# Mutating a minibinder against a Solirubrobacter membrane protein

The target is a putative membrane protein from Solirubrobacter, or possibly one domain of it.

Target sequence: MNTLTVWRFPRPDGAEAAIAPLARTVGGIDDAALVAWPPDRQTPTTRELGTLNGPGRLWHGFWGMFLGLIFLTPLAGPSFGAAAGAVAGSLADFGVADDFVKRVRESVTPGTSALFVLSGRAAAVHVAEGLHGLAVEALRSELSPEQERHLRDALADR

Starting binder: LSPHEAKEHKRQIKQSFKDLDETIKLAKKAIKETKSKKYKQRFKNILNAAKDTKEKLKKNLDHPPFVKDVYKFAAALLKFLKYFIRKSQ

Backbone model:
Amino acid sequence: MNTLTVWRFPRPDGAEAAIAPLARTVGGIDDAALVAWPPDRQTPTTRELGTLNGPGRLWHGFWGMFLGLIFLTPLAGPSFGAAAGAVAGSLADFGVADDFVKRVRESVTPGTSALFVLSGRAAAVHVAEGLHGLAVEALRSELSPEQERHLRDALADR
Amino acid sequence: LSPHEAKEHKRQIKQSFKDLDETIKLAKKAIKETKSKKYKQRFKNILNAAKDTKEKLKKNLDHPPFVKDVYKFAAALLKFLKYFIRKSQ
Repeated sequence: MNTLTVWRFPRPDGAEAAIAPLARTVGGIDDAALVAWPPDRQTPTTRELGTLNGPGRLWHGFWGMFLGLIFLTPLAGPSFGAAAGAVAGSLADFGVADDFVKRVRESVTPGTSALFVLSGRAAAVHVAEGLHGLAVEALRSELSPEQERHLRDALADR
Repeated sequence: LSPHEAKEHKRQIKQSFKDLDETIKLAKKAIKETKSKKYKQRFKNILNAAKDTKEKLKKNLDHPPFVKDVYKFAAALLKFLKYFIRKSQ
């Protein structure tokens, strides 16, 4: 069973700086993404990270779709209006709570950065150890085999 | 804006409207055709997001960073809609 974790850093460069140390010390990351939000930007920048050492296990465009839906919703509507509700309700198949968009956006704000990490439980513990004192765990979700299959079905849509 | 950036800006506007219009078209069809209350509500939510985004894009064409963000969002929204249409079948 895979675990989705979201780690928030108090600086816009914090998540980027953590990549190389994590890549050297943590095995078993299945996929990851970077979010960096300079304080004077309307939206964050995003980048797919794969396993940190090679290609990720999710569809190449998955993080772009996923993070775009999360972070661009206020630009499409006021605050968390109808667009935020659409994204939150639609993300449930990927193992996130109905208020996922709200919780992520409350934590990942201008001036911060984040890592989104998909891994097994052992790797998630090692990520948490590697980020101790550097980042706050904003979100943790344990994915069922069915939810993992939904993530893989996005790959079949090529 | 450099000449390259201005050309990319215009391309992003055109592609954004294309993707949003396709999303609206496909969502309306999916709403009419689906028998699932769960998927129908998902399609309505996506339709409303696409319509709202299109209206904001029309009002902000002269803001390249906003247009770039809409361009990314519109592409993601269309892919998400197509995924749910397939899952609803």

All structures and binding effects here come from computer modelling, with nothing measured.

## Round 1: R86K

With the starting binder as the template, R86K in helix 3 is predicted to be neutral. The arginine rests against target D157, whereas the lysine keeps the charge but finds no lasting partner. That contact seems to be worth little, and the template is unchanged.

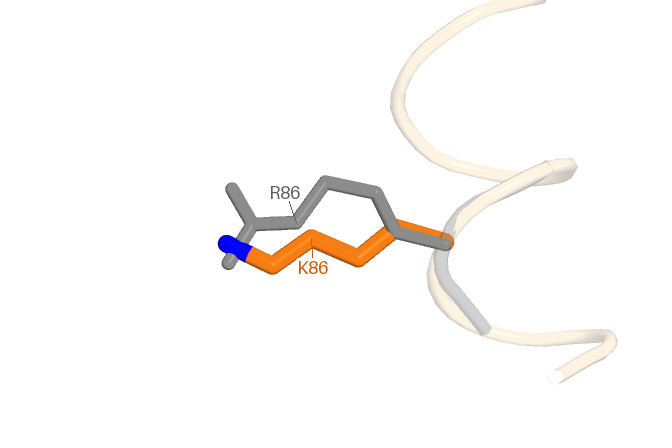
R86K with the old binder overlaid on the new pose, old side chain gray and new orange; target residues, blue elsewhere, are too distant to draw. Only one of the repeated predictions is pictured each time, with dashes for its possible hydrogen bonds; the description keeps to bonds found in a majority of the models.

## Round 2: N48S

N48S in helix 2 leaves computed binding about level and is not kept. Neither side chain engages the target consistently. The pose does shift: binder F66 and F73 pick up target L72 and M65, respectively, while binder F80 leaves target L69 and binder Y83 leaves target F94. These exchanges may roughly cancel.

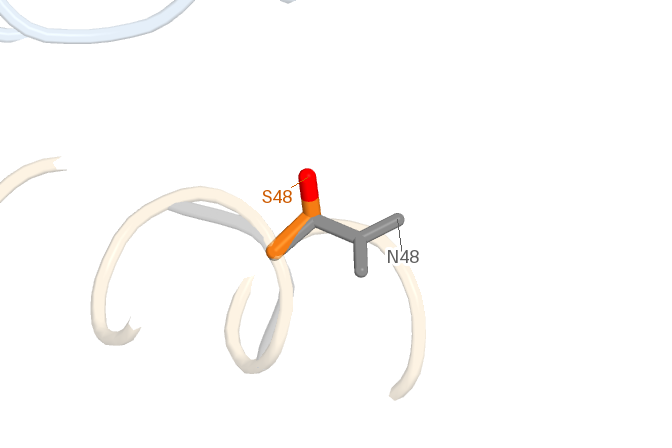
N48S with the old binder superimposed on the new pose and no target residue near enough to show.

## Round 3: N48M and D69N

Pairing N48M in helix 2 with D69N in helix 3 makes no real difference by the score. The methionine reaches target A82, and N69 retains the aspartate's hydrogen bond to target T43, though not its packing. Apparently that bond does not need a charge. The template stays.

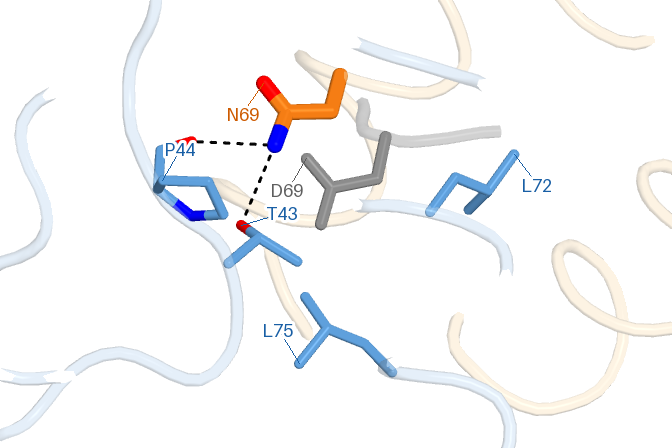
D69N beside target T43, P44, L72 and L75.

## Round 4: K56N and A76S

K56N in helix 2 and A76S in helix 3 are together predicted to be neutral. In the template, K56 only grazes target L75 and binder A76 sits against target M65. The variant cannot be placed reliably on the target, so this is weak evidence that the polar replacements are tolerated. Neither is adopted.

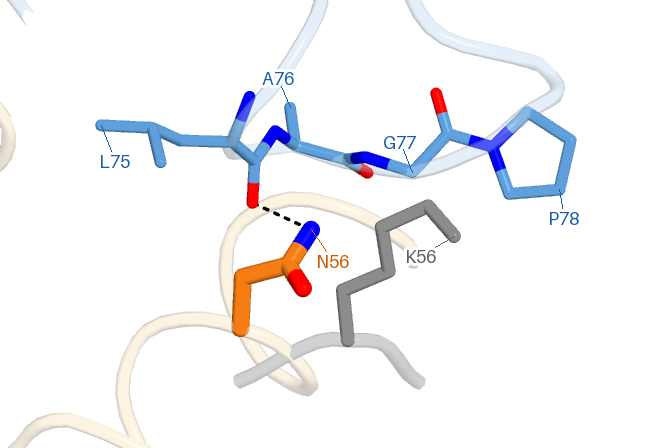
K56N with target L75, A76, G77 and P78.

## Round 5: F73N

The F73N variant, altered in helix 3, is predicted to bind worse and is dropped. The phenylalanine lies against target L69 and L72, and a small polar amide is probably a poor cover for two leucines. The variant's pose is too uncertain to say what the asparagine touches.

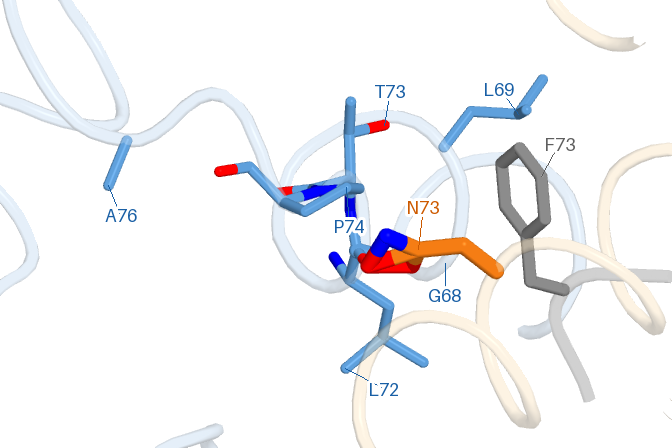
F73N among target G68, L69, L72, T73, P74 and A76.

## Round 6: F66L

Computed binding hardly moves with F66L in helix 3. Neither residue has a stable target partner in this pose. Further along the helix, Y83 loses target F94 and K87 loses its salt bridge to target D153, at no evident cost. The starting binder remains the template.

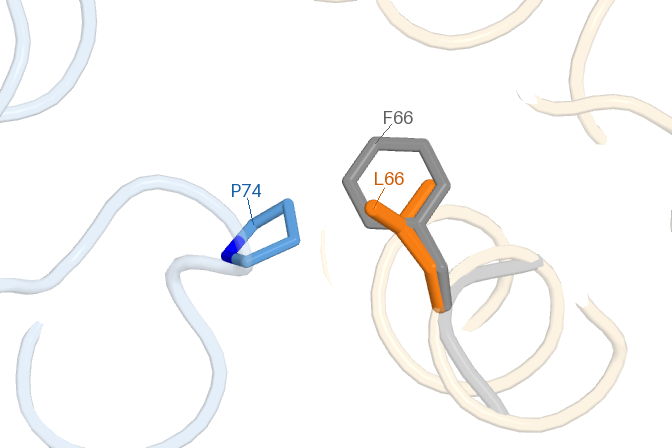
F66L near target P74, with the old binder overlaid on the new pose.

## Round 7: R42H and A49L

With R42H and A49L, both in helix 2, computed binding goes up sharply, and this variant becomes the template. Where A49 touches only target A83, the leucine spans target F80, A83, A84 and V87. Position 42 trades a salt bridge with target D93 for packing and a hydrogen bond with target S90.

The pose shifts, letting binder D52 hydrogen-bond to target S79 and the backbone of target F80. Meanwhile, the binder's own F80 leaves target L69 and S90, and K87 parts from target D153. Leucine filling the hollow over two alanines is an attractive explanation, but neither mutation is tested alone.

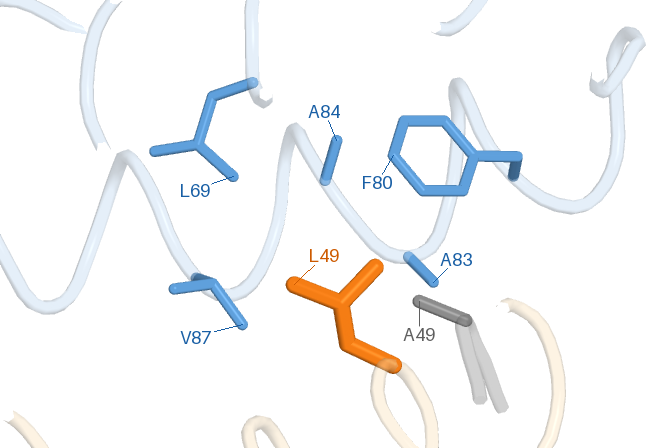
A49L with target L69, F80, A83, A84 and V87.

## Round 8: P65Q

P65Q, at the start of helix 3, is predicted to be beneficial and is carried forward. The proline makes no persistent contact, while the longer glutamine reaches target T45. A flexible, uncharged polar side chain plausibly suits this polar edge of the site, although freeing the backbone from proline could also contribute.

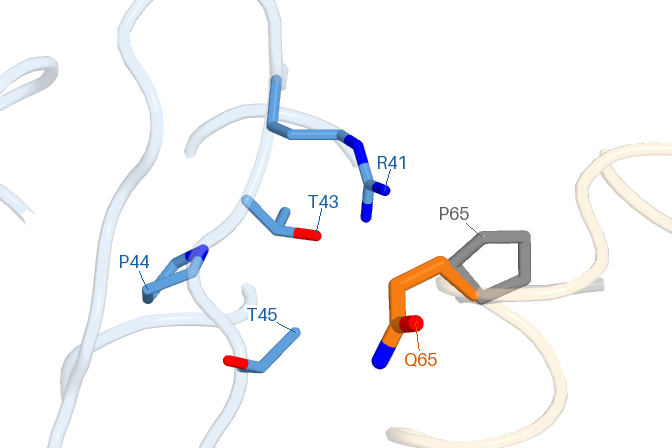
P65Q alongside target R41, T43, P44 and T45.

## Round 9: F66E and F73L

The helix 3 pair F66E and F73L is inferior by the score and is set aside. In the current template, F66 covers target L72, L75 and A76, while F73 nestles among target M65, G68, L69, L72 and F80. The glutamate merely brushes target L75, and the leucine meets only target L72 and T73.

The binder also shifts, gaining a few contacts elsewhere but pulling L49 off target F80, A83 and A84. Lost hydrophobic packing is the likely cause, though the two mutations cannot be separated.

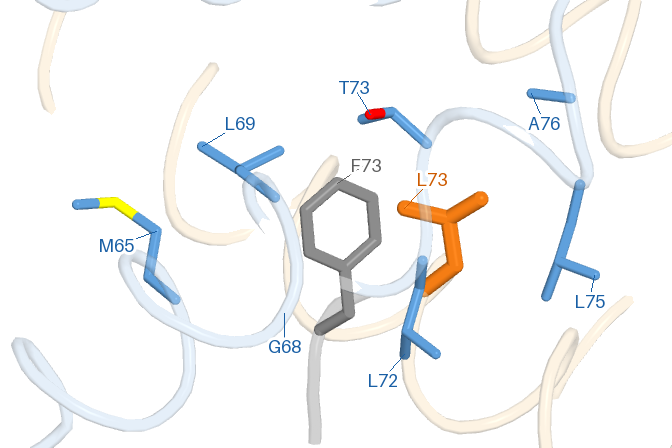
F73L with target M65, G68, L69, L72, T73, L75 and A76.

## Round 10: N45D and Q65E

Computed binding goes down steeply with N45D in helix 2 and Q65E in helix 3, so neither is retained. N45 hydrogen-bonds to target S90 and the backbone of target A86, but the aspartate keeps only packing against A86. E65 exchanges target T45 for a salt bridge with target R41, and binder D52 loses its hold on target F80.

Unlike asparagine, a charged aspartate side chain cannot donate a hydrogen bond, which may explain part of the loss. The new salt bridge does not rescue the pair.

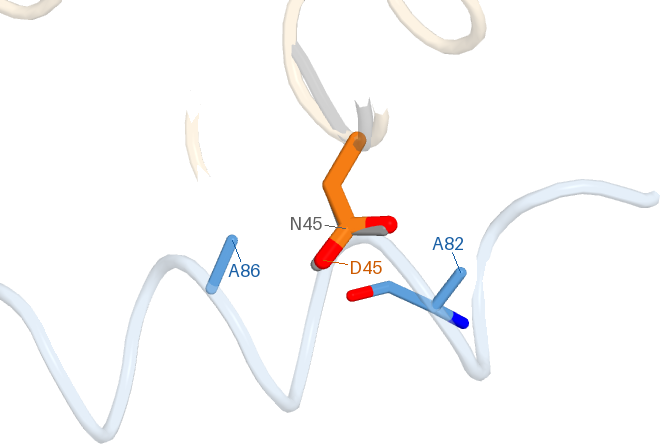
N45D near target A82 and A86, with the old binder superimposed on the new pose.

## Round 11: V70M

V70M in helix 3 is predicted to be strongly deleterious, and the template keeps its valine. Both residues touch target L72, but with methionine, binder F66 loses target L72 and A76, and K56 loses its hydrogen bond to the backbone of target A76. The longer side chain may crowd a spot that compact valine fits, prying other contacts apart.

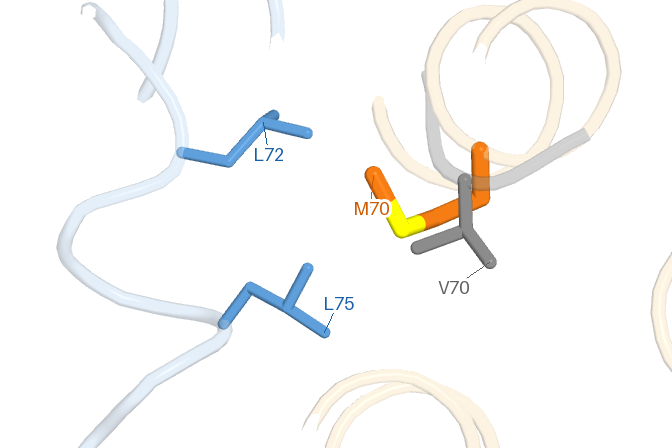
V70M next to target L72 and L75.

## Round 12: K56A and F80L

Combining K56A in helix 2 with F80L in helix 3 gives a design that is superior by the score and takes over as the template. The alanine still touches target A76 but gives up the lysine's hydrogen bonds to that residue and to target S79. L80 keeps the phenylalanine's partners, target M65, L91 and F94, while binder D52 loses its bond to the backbone of target F80.

The contacts do not explain the gain, and neither mutation can claim it alone.

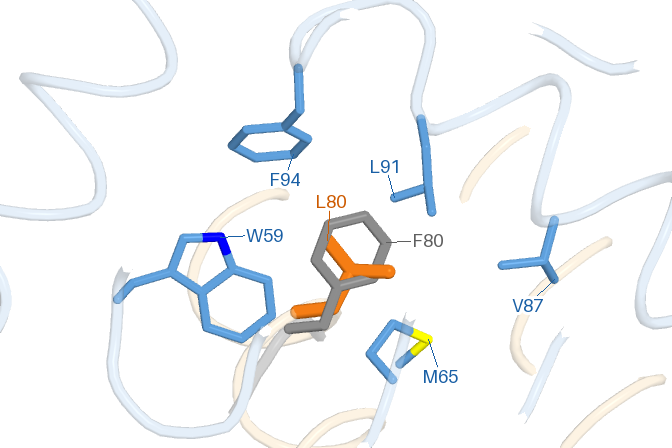
Binder F80L surrounded by target W59, M65, V87, L91 and F94.

## Round 13: K72Q and Y83D

A variant carrying K72Q and Y83D in helix 3 is predicted to bind worse and is discarded. Position 72 only skims target T46 and G64 either way. Y83 lies on target F94 and A154, whereas the aspartate meets target L155 instead. Binder L80 also loses target F94, F84 loses target S90, and K38 loses its salt bridge to target D93. Uncovering the ring of target F94 may account for some of the decline.

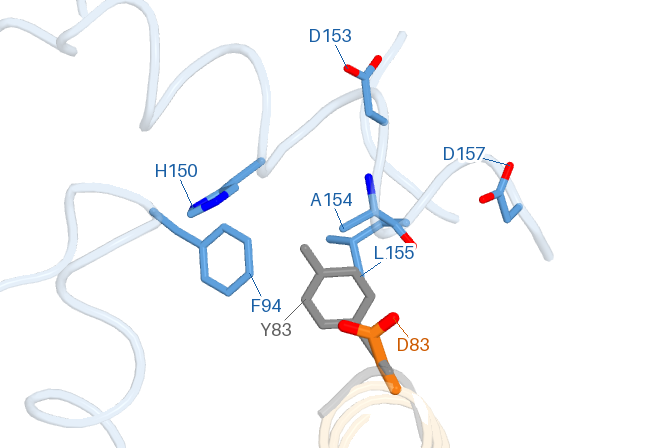
Y83D with target F94, H150, D153, A154, L155 and D157.

## Round 14: L80Y

On its own, L80Y in helix 3 sends computed binding down, so leucine stays. The tyrosine keeps target M65, L91 and F94 and adds target L155, yet binder Y83 slips from target F94 onto L155, and F84 leaves target S90. Its bulk or its hydroxyl probably fits this nonpolar pocket poorly, despite the extra contact.

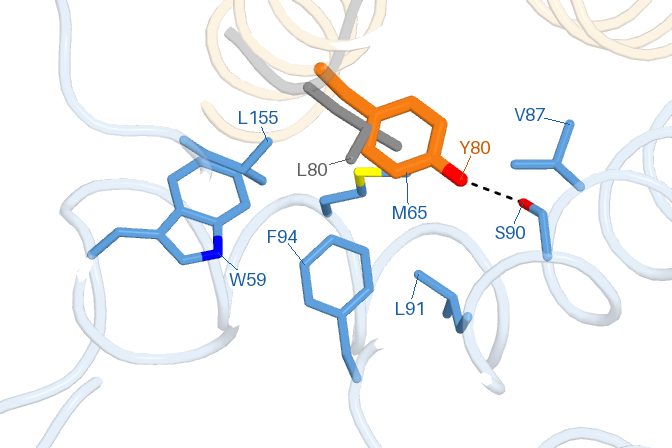
L80Y amid target W59, M65, V87, S90, L91, F94 and L155.

## Round 15: K79Y and F84H

The net effect of K79Y and F84H, both in helix 3, is predicted to be neutral. Y79 keeps the lysine's contact with target W59 and adds target R158, including a hydrogen bond to its backbone. F84 leans on target S90 and F94, but the histidine scarcely reaches target L91 and F94. A gain may be offsetting a loss, and the template is unchanged.

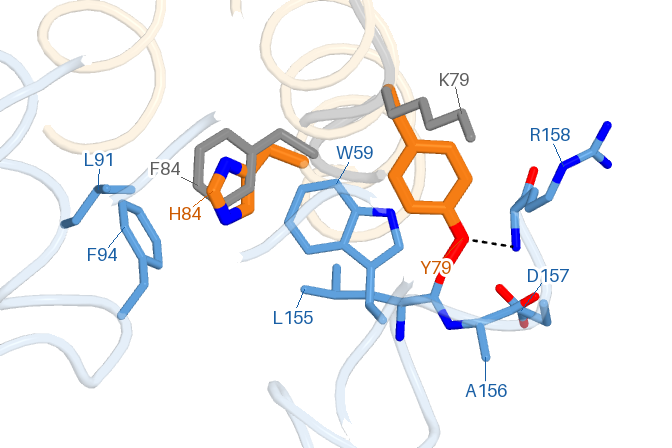
K79Y and F84H with target W59, L91, F94 and L155 through R158.

## Round 16: N45Q

N45Q in helix 2 is on a par with the template by the score and is not taken up. The glutamine stays against target A86 but lacks the asparagine's hydrogen bonds, and binder H42 loses its bond to target S90. Those bonds therefore look dispensable, suggesting that the drop in round 10 owes more to the charge at position 45, to Q65E, or to both.

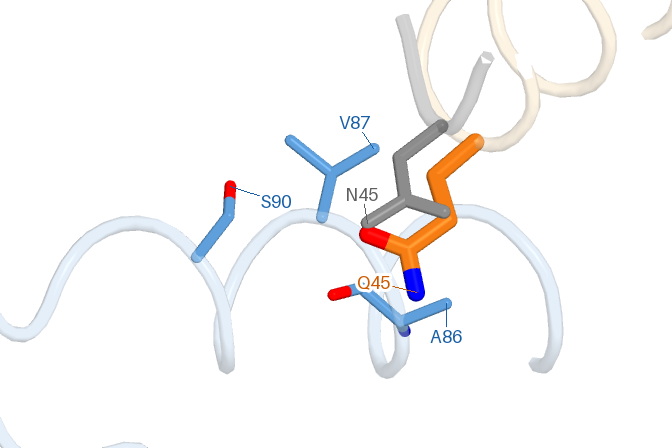
N45Q facing target A86, V87 and S90.

## Round 17: K79N

With K79N in helix 3, the design is predicted to bind better and becomes the template. The lysine rests on target W59, while the asparagine makes only glancing contact with target A154 through D157. The new interactions appear nearby: binder L80 meets target L155 and forms a backbone-to-backbone hydrogen bond with target A154, and K72 gains a salt bridge to target E48. The shorter side chain may let the target's C-terminal segment settle closer.

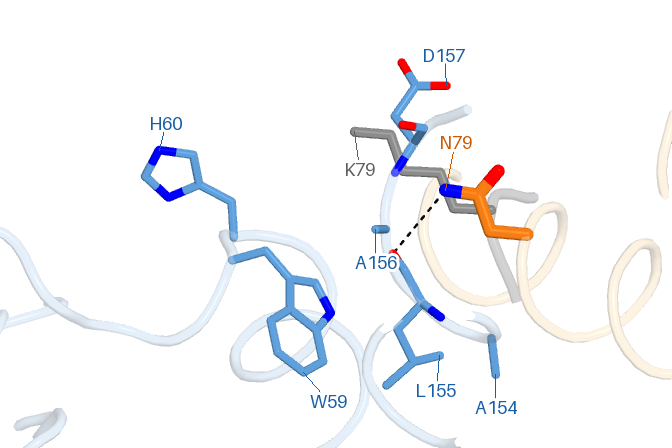
K79N with target W59, H60 and A154 through D157.

## Round 18: N45E and Y83N

Together, N45E in helix 2 and Y83N in helix 3 are predicted to be deleterious, and the template stands. E45 still bonds to target S90 but no longer to the backbone of target A86. N83 gives up target F94 for hydrogen bonds to the backbone of target D153 and A154. Binder H42 and L80 lose their bonds to target D93 and A154, respectively.

This echoes both the acid at position 45 in round 10 and the loss of tyrosine in round 13, without isolating either.

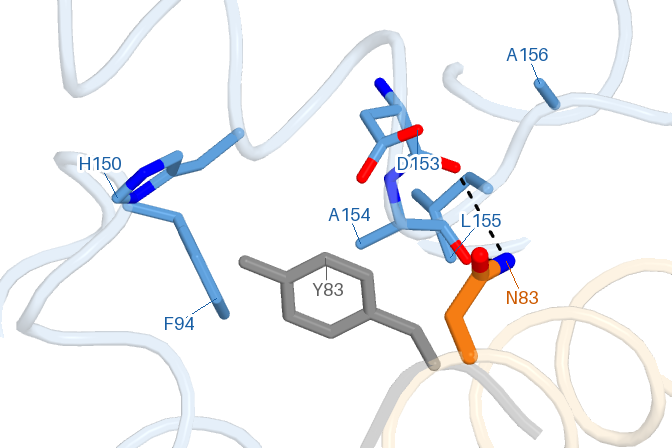
Y83N beside target F94, H150 and D153 through A156.

## The resulting design

The best design is the round 17 variant, which carries R42H, A49L, K56A, P65Q, K79N and F80L. It is predicted to bind far better than the starting binder, and its interface is modelled with confidence.

Final sequence: LSPHEAKEHKRQIKQSFKDLDETIKLAKKAIKETKSKKYKQHFKNILNLAKDTKEALKKNLDHPQFVKDVYKFAAALLNLLKYFIRKSQ

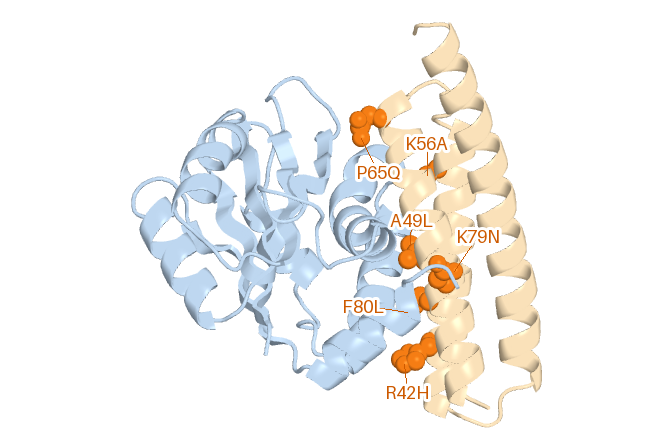
The whole final complex, with the target pale blue, the binder pale orange and side chains that differ from the start as orange spheres.

## What this target wants from a binder

The predictions favor a closely fitted hydrophobic face across helices 2 and 3. Binder L49 covers target F80, A83, A84 and V87. Binder F66, V70 and F73 gather around target L72, with a compact residue preferred at 70 and an aromatic one at 73. Binder L80 sits against target M65, L91 and F94, and the rings of Y83 and F84 help cover that phenylalanine.

Around this core, the better-scoring designs carry largely uncharged residues: histidine at 42 and an amide at 45 near target S90, alanine at 56, glutamine at 65 and a short asparagine at 79. Of the retained mutations, only P65Q and K79N show their predicted benefit in isolation.

The predictions argue against methionine at 70, asparagine at 73 and tyrosine at 80. Paired mutations also caution against acids at 45, 65 or 66 and small polar replacements for Y83. Overall, the modelling favors keeping the nonpolar packing intact over adding a hydrogen bond or salt bridge at its expense.